The target, an archaeal LpdD-like chaperone-like domain-containing protein: MIMAGEGKHRVWLRKQELDKGLVLMLGGGESSHVGGAAYVTPDGDEDIMEVKGHHDMKVLLPIARGACEKYGVPVMAVGGIHIENASKSDIELLVSNCMELLKCI

The starting design, a 91-residue minibinder: MASESSLAKEIEEEMKRYFSFTQREMRKARDKKSALDLLYAVLEFFYLLFSAAEDFDEDSEEYKELVRLMEERFEREIDRIMEMIERIKSQ

Structure prediction before any mutation:
């Protein structure tokens, strides 16, 4: 499990290897949840699900794209990060920390 | 309350019921959207199960066996759904 950030801005990524693909589980913040999922394939397919009112695709989709490019396999990213009453700077820091996770995949 | 061993058996039974459910839903899936909806439901289920498993003592044999079982079923379930998506794409 890979981690980045501190306190309420801490994020984590669990990597699960499959025979023919990769699952990435994202969490952190004050609470973790499933706010969405992304399915990205080497053939160029990009399919998403986002829970109404959630915006976790800002980080899930880039992570799925990056991992798919790196490993050349289908990638399924799922999860989400919640901070109660998050400010713009909270969201920007969470996104930055999630991009740090991607560098360590 | 039940022991970790008993709770692990309950989780295993939940997975068996869920697998039966996903098999029925796979037979109903007729397009890419319904197949992807099923994939996302399975990913959510296993995400929540892994989160619940974190409450166990990580050094216990019950935890290790539960995680192994979850990983094996998770892999099989995902592989089947991915194969279905590819089959639908080929139509």

The binder's second and third helices lie across the target's strands. Target V23, M25, Y39, M76 and V78 form a largely hydrophobic surface, bordered by acidic D19, D43, D45 and D47. All structures and changes in binding here are computed from predicted interfaces, not measured. Each mutant alters the binder and is compared with the reference, the best design so far.

## Mutant 1

Problem: Binder F50 rests on target M25, and I85 on target Y39. What does F50→K/I85→Y do?

Solution: It comes out far behind in the prediction. K50 has no steady partner, and although Y85 adds target M76 and a hydrogen bond to D47, the pose shifts. Lost hydrophobic cover and added bulk could both contribute.

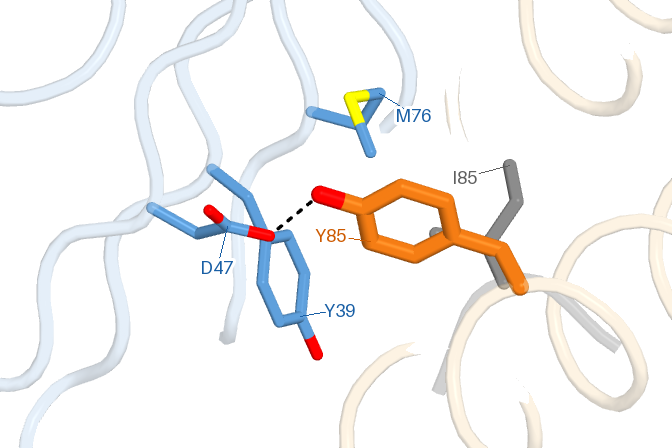
I85→Y near target Y39, D47 and M76, with the old binder overlaid on the new pose (old side chain gray, new orange, target blue). Dashes in these pictures mark polar contacts in a single prediction; the discussion ignores those that don't recur across predictions.

## Mutant 2

Problem: Binder L39 touches target Y39 and M76, and F74 touches target Q16, V23 and M25. Binder Y47 nestles among target W12, M25, V34 and V78, hydrogen-bonding to the L26 backbone. How does L39→E/Y47→R/F74→M fare?

Solution: The prediction puts it far behind, with no reliable pose. Burying charges in hydrophobic surroundings is probably costly.

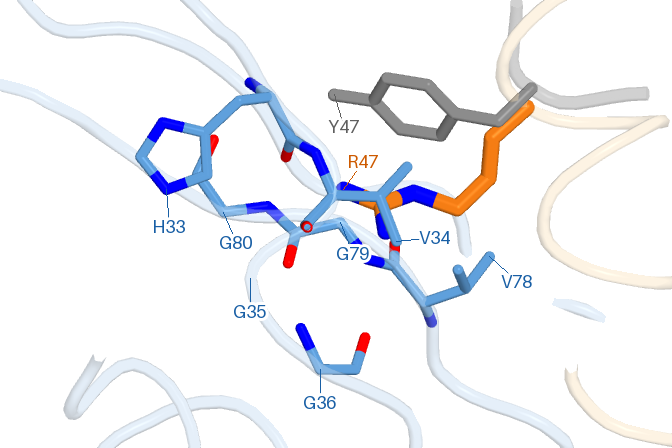
Y47→R overlaid on the reference pose, near target H33, V34 and V78.

## Mutant 3

Problem: Binder Y40 contacts target A37, Y39, I48 and M49 and hydrogen-bonds to the D47 backbone; binder V67 has no steady partner. What about Y40→F/V67→I?

Solution: This pair comes out ahead in the prediction and becomes the reference. F40 loses the hydrogen bond but adds packing against target A38 and D47, suggesting the ring matters more than the hydroxyl. I67 remains off the interface, though it may contribute.

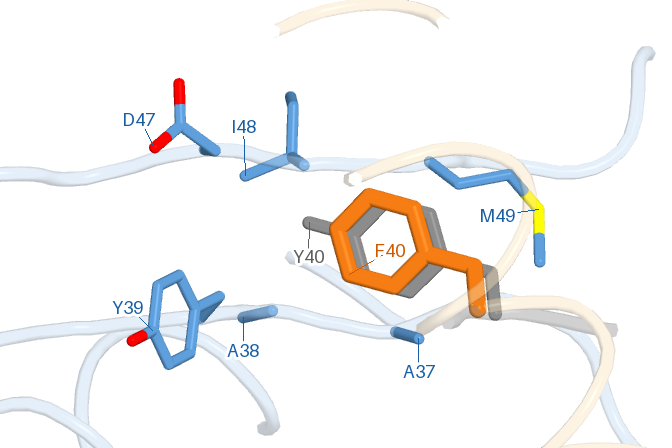
Y40→F beside target A37, Y39, I48 and M49.

## Mutant 4

Problem: Binder L43 meets target V23, M76 and V78, while M82 meets target K20, Y39 and M76. What follows from L43→A/M82→F?

Solution: It lands far behind in the prediction. A43 loses target V23, F82 adds target G21, and binder F40 gives up some packing. This mutant alone cannot separate the two mutations.

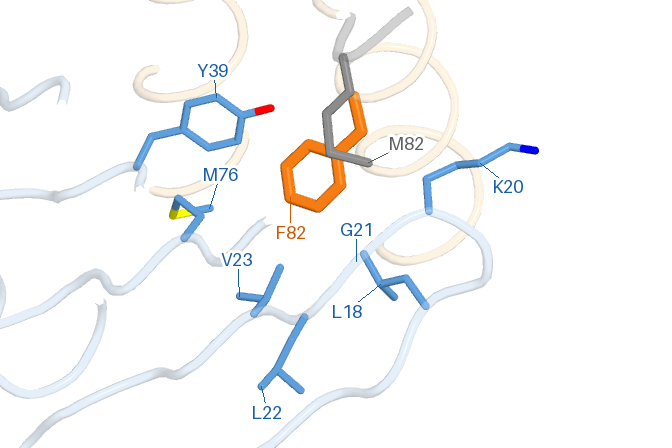
M82→F near target K20, G21, Y39 and M76.

## Mutant 5

Problem: Binder Y47 fills the pocket by target M25, H33 and V78, and M82 lies against target K20, Y39 and M76. Where does Y47→E/M82→Q finish?

Solution: Far behind in the prediction, without a dependable pose. Both replacements are more polar, and a buried carboxylate at 47 seems especially unsuitable.

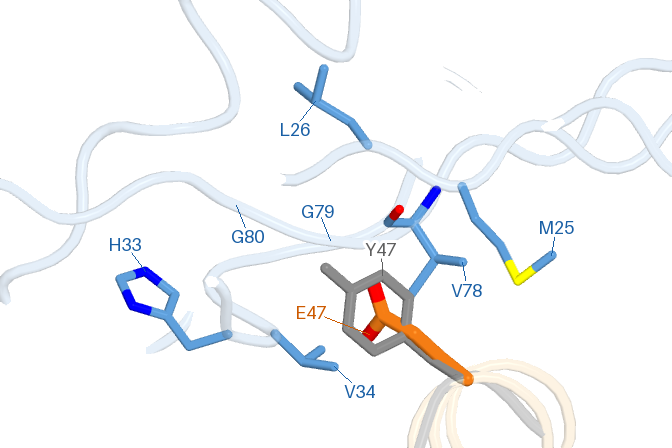
Y47→E overlaid on the reference pose, near target M25, H33 and V78.

## Mutant 6

Problem: Binder F46 touches target M25, E54 has no steady partner, and I78 touches target L18 and M76. What does F46→Y/E54→D/I78→M bring?

Solution: The trio comes out ahead in the prediction and is carried forward. Y46 only grazes target M25, D54 stays free, and M78 keeps the same partners. Binder E71 gains a backbone hydrogen bond with target Q16. Flexible methionine may seat the helix better, but no mutation is isolated.

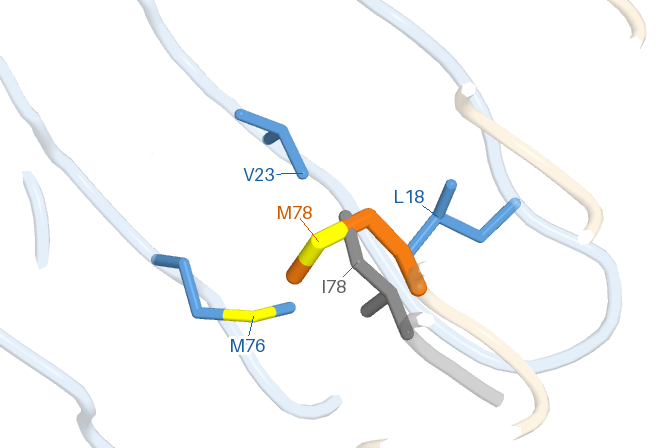
I78→M beside target L18, V23 and M76.

## Mutant 7

Problem: Binder L36 leans on target Y39 and D47, and Y47 occupies its pocket by target M25. What happens with L36→E/Y47→H?

Solution: It falls far behind in the prediction, and its placement is uncertain. Target D47 may repel E36, while histidine may be too small and polar for the pocket.

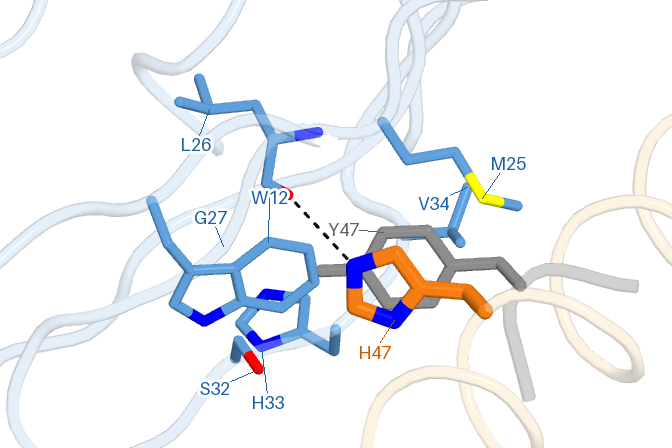
Y47→H near target W12, M25, H33 and V34.

## Mutant 8

Problem: Binder M82 now contacts target K20 and M76. What does M82→F do alone?

Solution: In the prediction it comes out far behind. The ring reaches target L18, G21 and Y39 but leaves M76, and binder E71 and E75 lose hydrogen bonds. Its rigid bulk probably displaces the third helix.

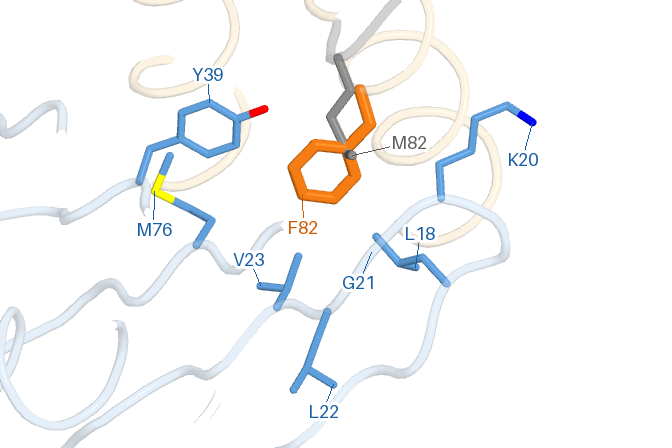
M82→F among target L18, K20, G21 and Y39.

## Mutant 9

Problem: Binder Y46 brushes target M25, while E75 lies on target L18 and hydrogen-bonds to the D19 backbone. How does Y46→F/E75→A compare?

Solution: It comes out behind in the prediction. F46 changes little, but A75 scarcely reaches target L18 and loses the hydrogen bond, making it the likelier cause.

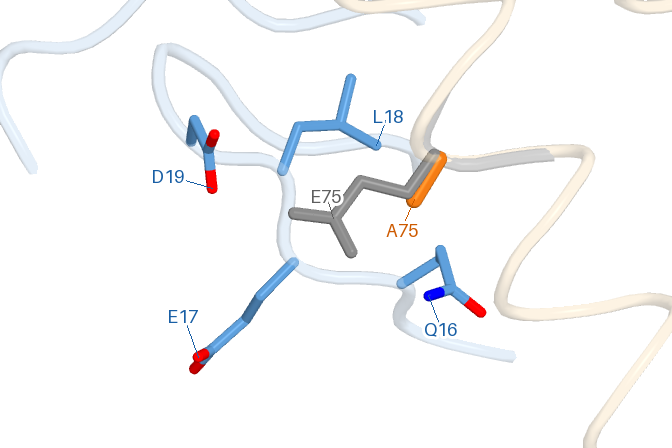
E75→A near target L18 and D19.

## Mutant 10

Problem: Binder Y47 hydrogen-bonds to the backbone of target L26, and M82 touches target K20 and M76. What about Y47→F/M82→I?

Solution: The prediction is about level, so the reference stays. F47 fills the same pocket without the hydrogen bond, and I82 keeps methionine's partners. The hydroxyl appears dispensable, unless the mutations offset each other.

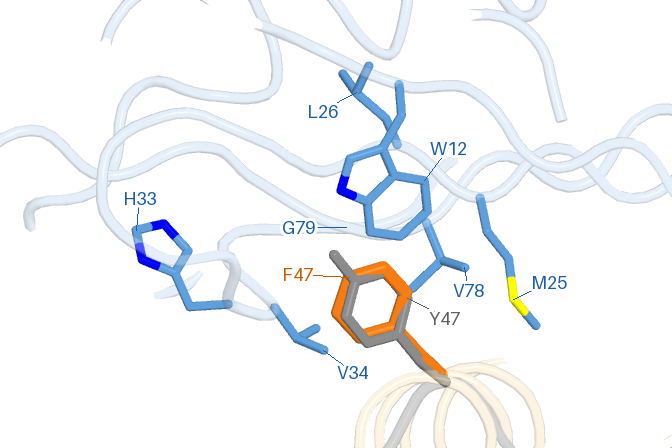
Y47→F among target W12, M25, L26 and V78.

## Mutant 11

Problem: Binder L43 sits against target V23, M76 and V78. What does L43→A do alone?

Solution: It comes out ahead in the prediction and becomes the reference. A43 keeps target M76 and V78, and binder F40 now reaches M76 too. A smaller side chain may let the helix settle closer. This points to F82 as the trouble in mutant 4.

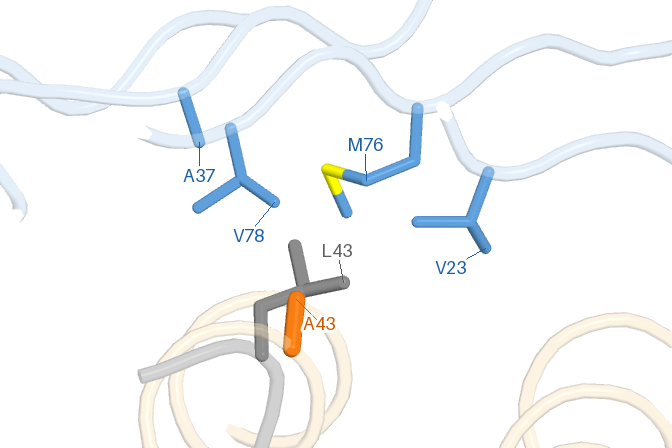
L43→A facing target V23, M76 and V78.

## Mutant 12

Problem: Binder A43 faces target M76 and V78, and E75 contacts target L18 and D19. How does A43→R/E75→H fare?

Solution: It drops far behind in the prediction, with no trustworthy pose. A long, charged arginine probably cannot fit this tight hydrophobic spot; the part played by H75 is unknown.

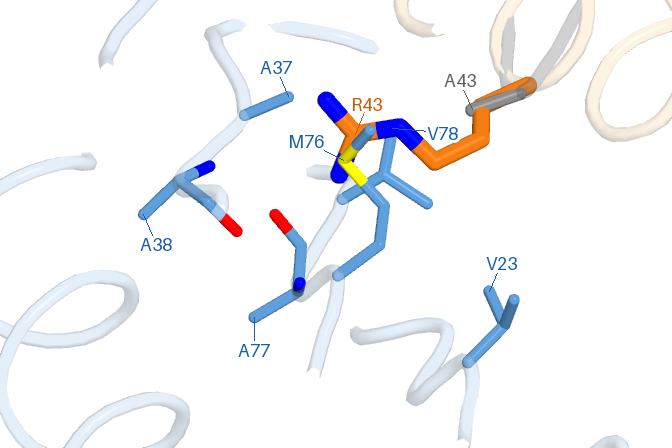
A43→R overlaid on the reference pose, near target V23, M76 and V78.

## Mutant 13

Problem: Binder E44 touches target V34, and M82 now touches target L18, Y39 and P74. What comes of E44→M/M82→F?

Solution: The pair finishes behind in the prediction. M44 adds target M49, and F82 adds target K20, G21 and M76. However, binder E75 loses its hydrogen bond, and E75 and D79 approach target D19, where like charges may repel.

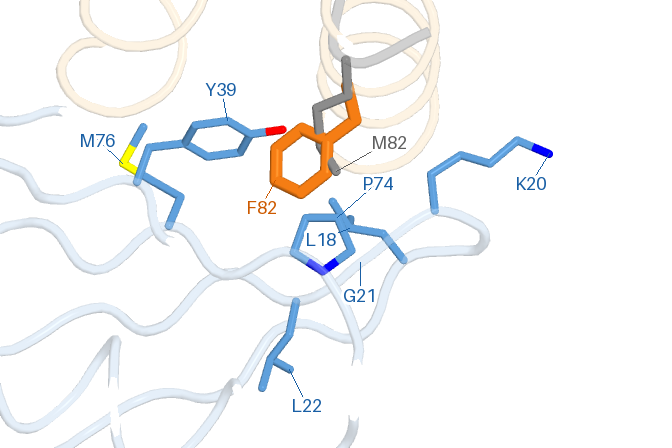
M82→F near target L18, K20, P74 and M76.

## Mutant 14

Problem: With A43 in place, binder M82 rests on target L18, Y39 and P74. What does M82→F do by itself here?

Solution: It comes out behind in the prediction. F82 spreads onto target K20, G21, V23 and M76, while binder F40 loses packing and E71 its hydrogen bond. Local gains seem to cost fit elsewhere.

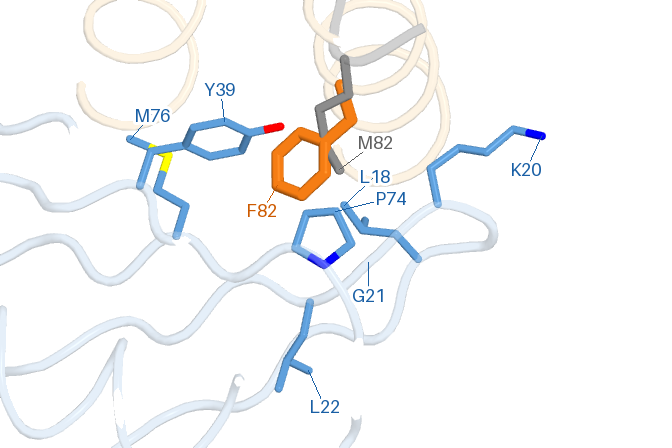
M82→F beside target G21, Y39, P74 and M76.

## Mutant 15

Problem: Binder L66, in the third helix, makes no steady contact with the target. What does L66→I do?

Solution: The prediction places it far behind. I66 has no target partner either, yet binder E71 and F74 let go of target Q16. Direct contacts cannot explain this; isoleucine's branching may disturb the binder's own packing.

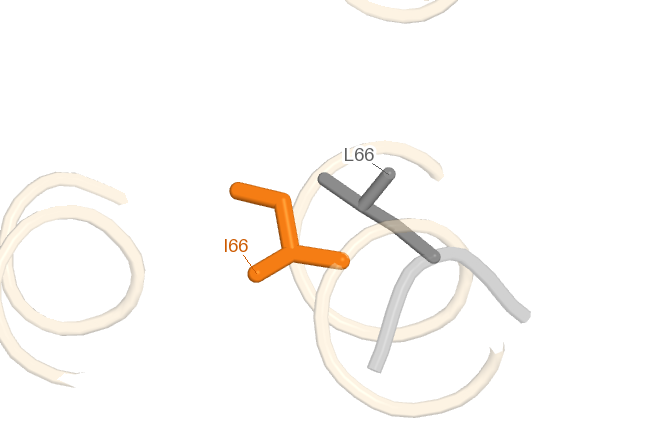
L66→I, with the old binder overlaid on the new pose and no target residue close enough to draw.

## Mutant 16

Problem: Binder L39 touches target Y39 and M76, F45 has no steady partner, and E75 contacts target L18 and D19. What about L39→N/F45→L/E75→K?

Solution: It ends up behind in the prediction. K75 forms a salt bridge with target D19 in place of the backbone hydrogen bond, N39 loses target Y39, and L45 stays off the interface. Lost packing may outweigh the charge pairing.

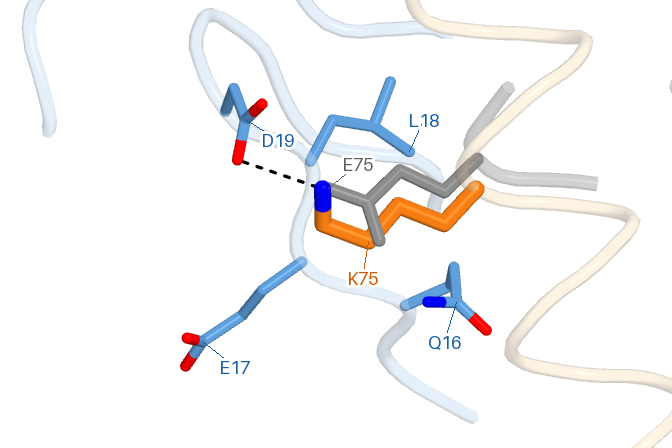
E75→K near target L18 and D19.

## Mutant 17

Problem: Binder L36 contacts target Y39 and D47, while F74 covers target Q16, V23 and M25. Where does L36→Q/F74→W land?

Solution: It comes out far behind in the prediction. Q36 loses target Y39, W74 finds no new partners, and binder K32 loses its salt bridge to target D47. Polarity at 36 or bulk at 74 could be responsible.

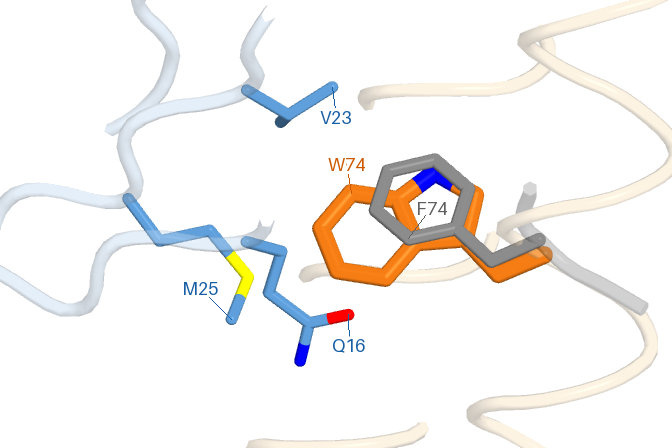
F74→W over target Q16, V23 and M25.

## Mutant 18

Problem: Binder F40 spans target A37, Y39, D47, I48, M49 and M76, and F74 lies on target Q16, V23 and M25. What does F40→L/F74→Y do?

Solution: The mutant trails far behind in the prediction. L40 retains only target M49 and M76, while Y74 keeps phenylalanine's partners. Leucine probably underfills the site, though the added hydroxyl may also cost something.

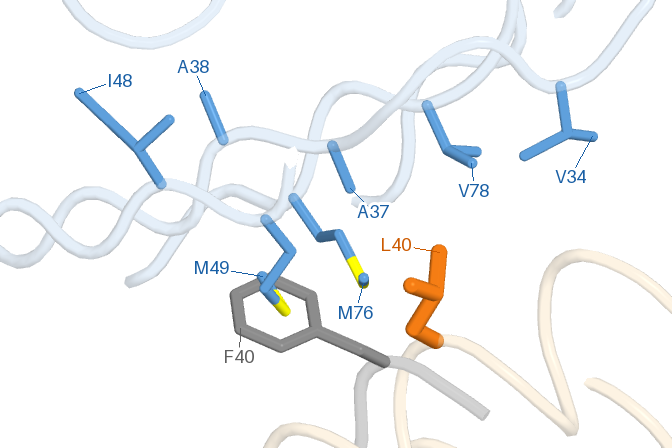
F40→L near target A37, I48, M49 and M76.

## What the target wants

The best design is mutant 11, which carries Y40→F/L43→A/F46→Y/E54→D/V67→I/I78→M. It comes out far ahead of the start in the prediction, with a confidently modelled interface.

Its sequence: MASESSLAKEIEEEMKRYFSFTQREMRKARDKKSALDLLFAVAEFYYLLFSAADDFDEDSEEYKELIRLMEERFEREMDRIMEMIERIKSQ

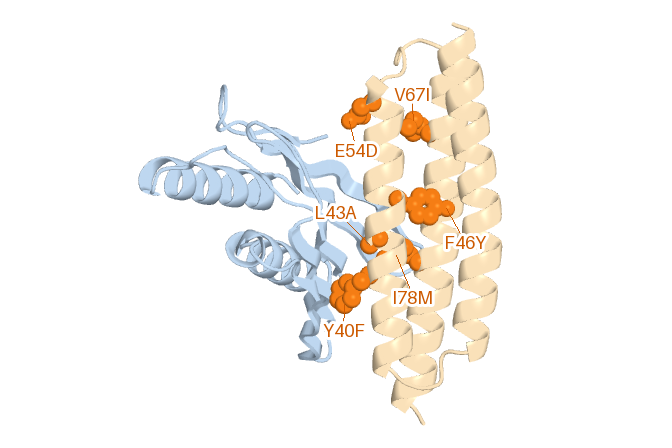
The final complex, with the target pale blue, the binder pale orange and side chains that differ from the start as orange spheres.

The predictions favor aromatic anchors around a small central residue. On the binder's second helix, that means phenylalanine at 40 over target A37, I48 and M49, alanine at 43 against target M76 and V78, and tyrosine or phenylalanine at 47 by target M25 and V34. Binder L36, L39 and F50 extend the hydrophobic cover.

On the third helix, the favored design has F74 over target V23 and M25, methionine at 78 and 82 near target L18, and E75 bonded to the target's D19 backbone. At the rim, binder K32 and K89 pair with target aspartates. Many of these preferences rest on combined mutations or unchanged contacts, so they are tentative.

The predictions argue against charged or strongly polar side chains on the hydrophobic face, phenylalanine at binder position 82, and isoleucine at 66, even though that position lies off the interface.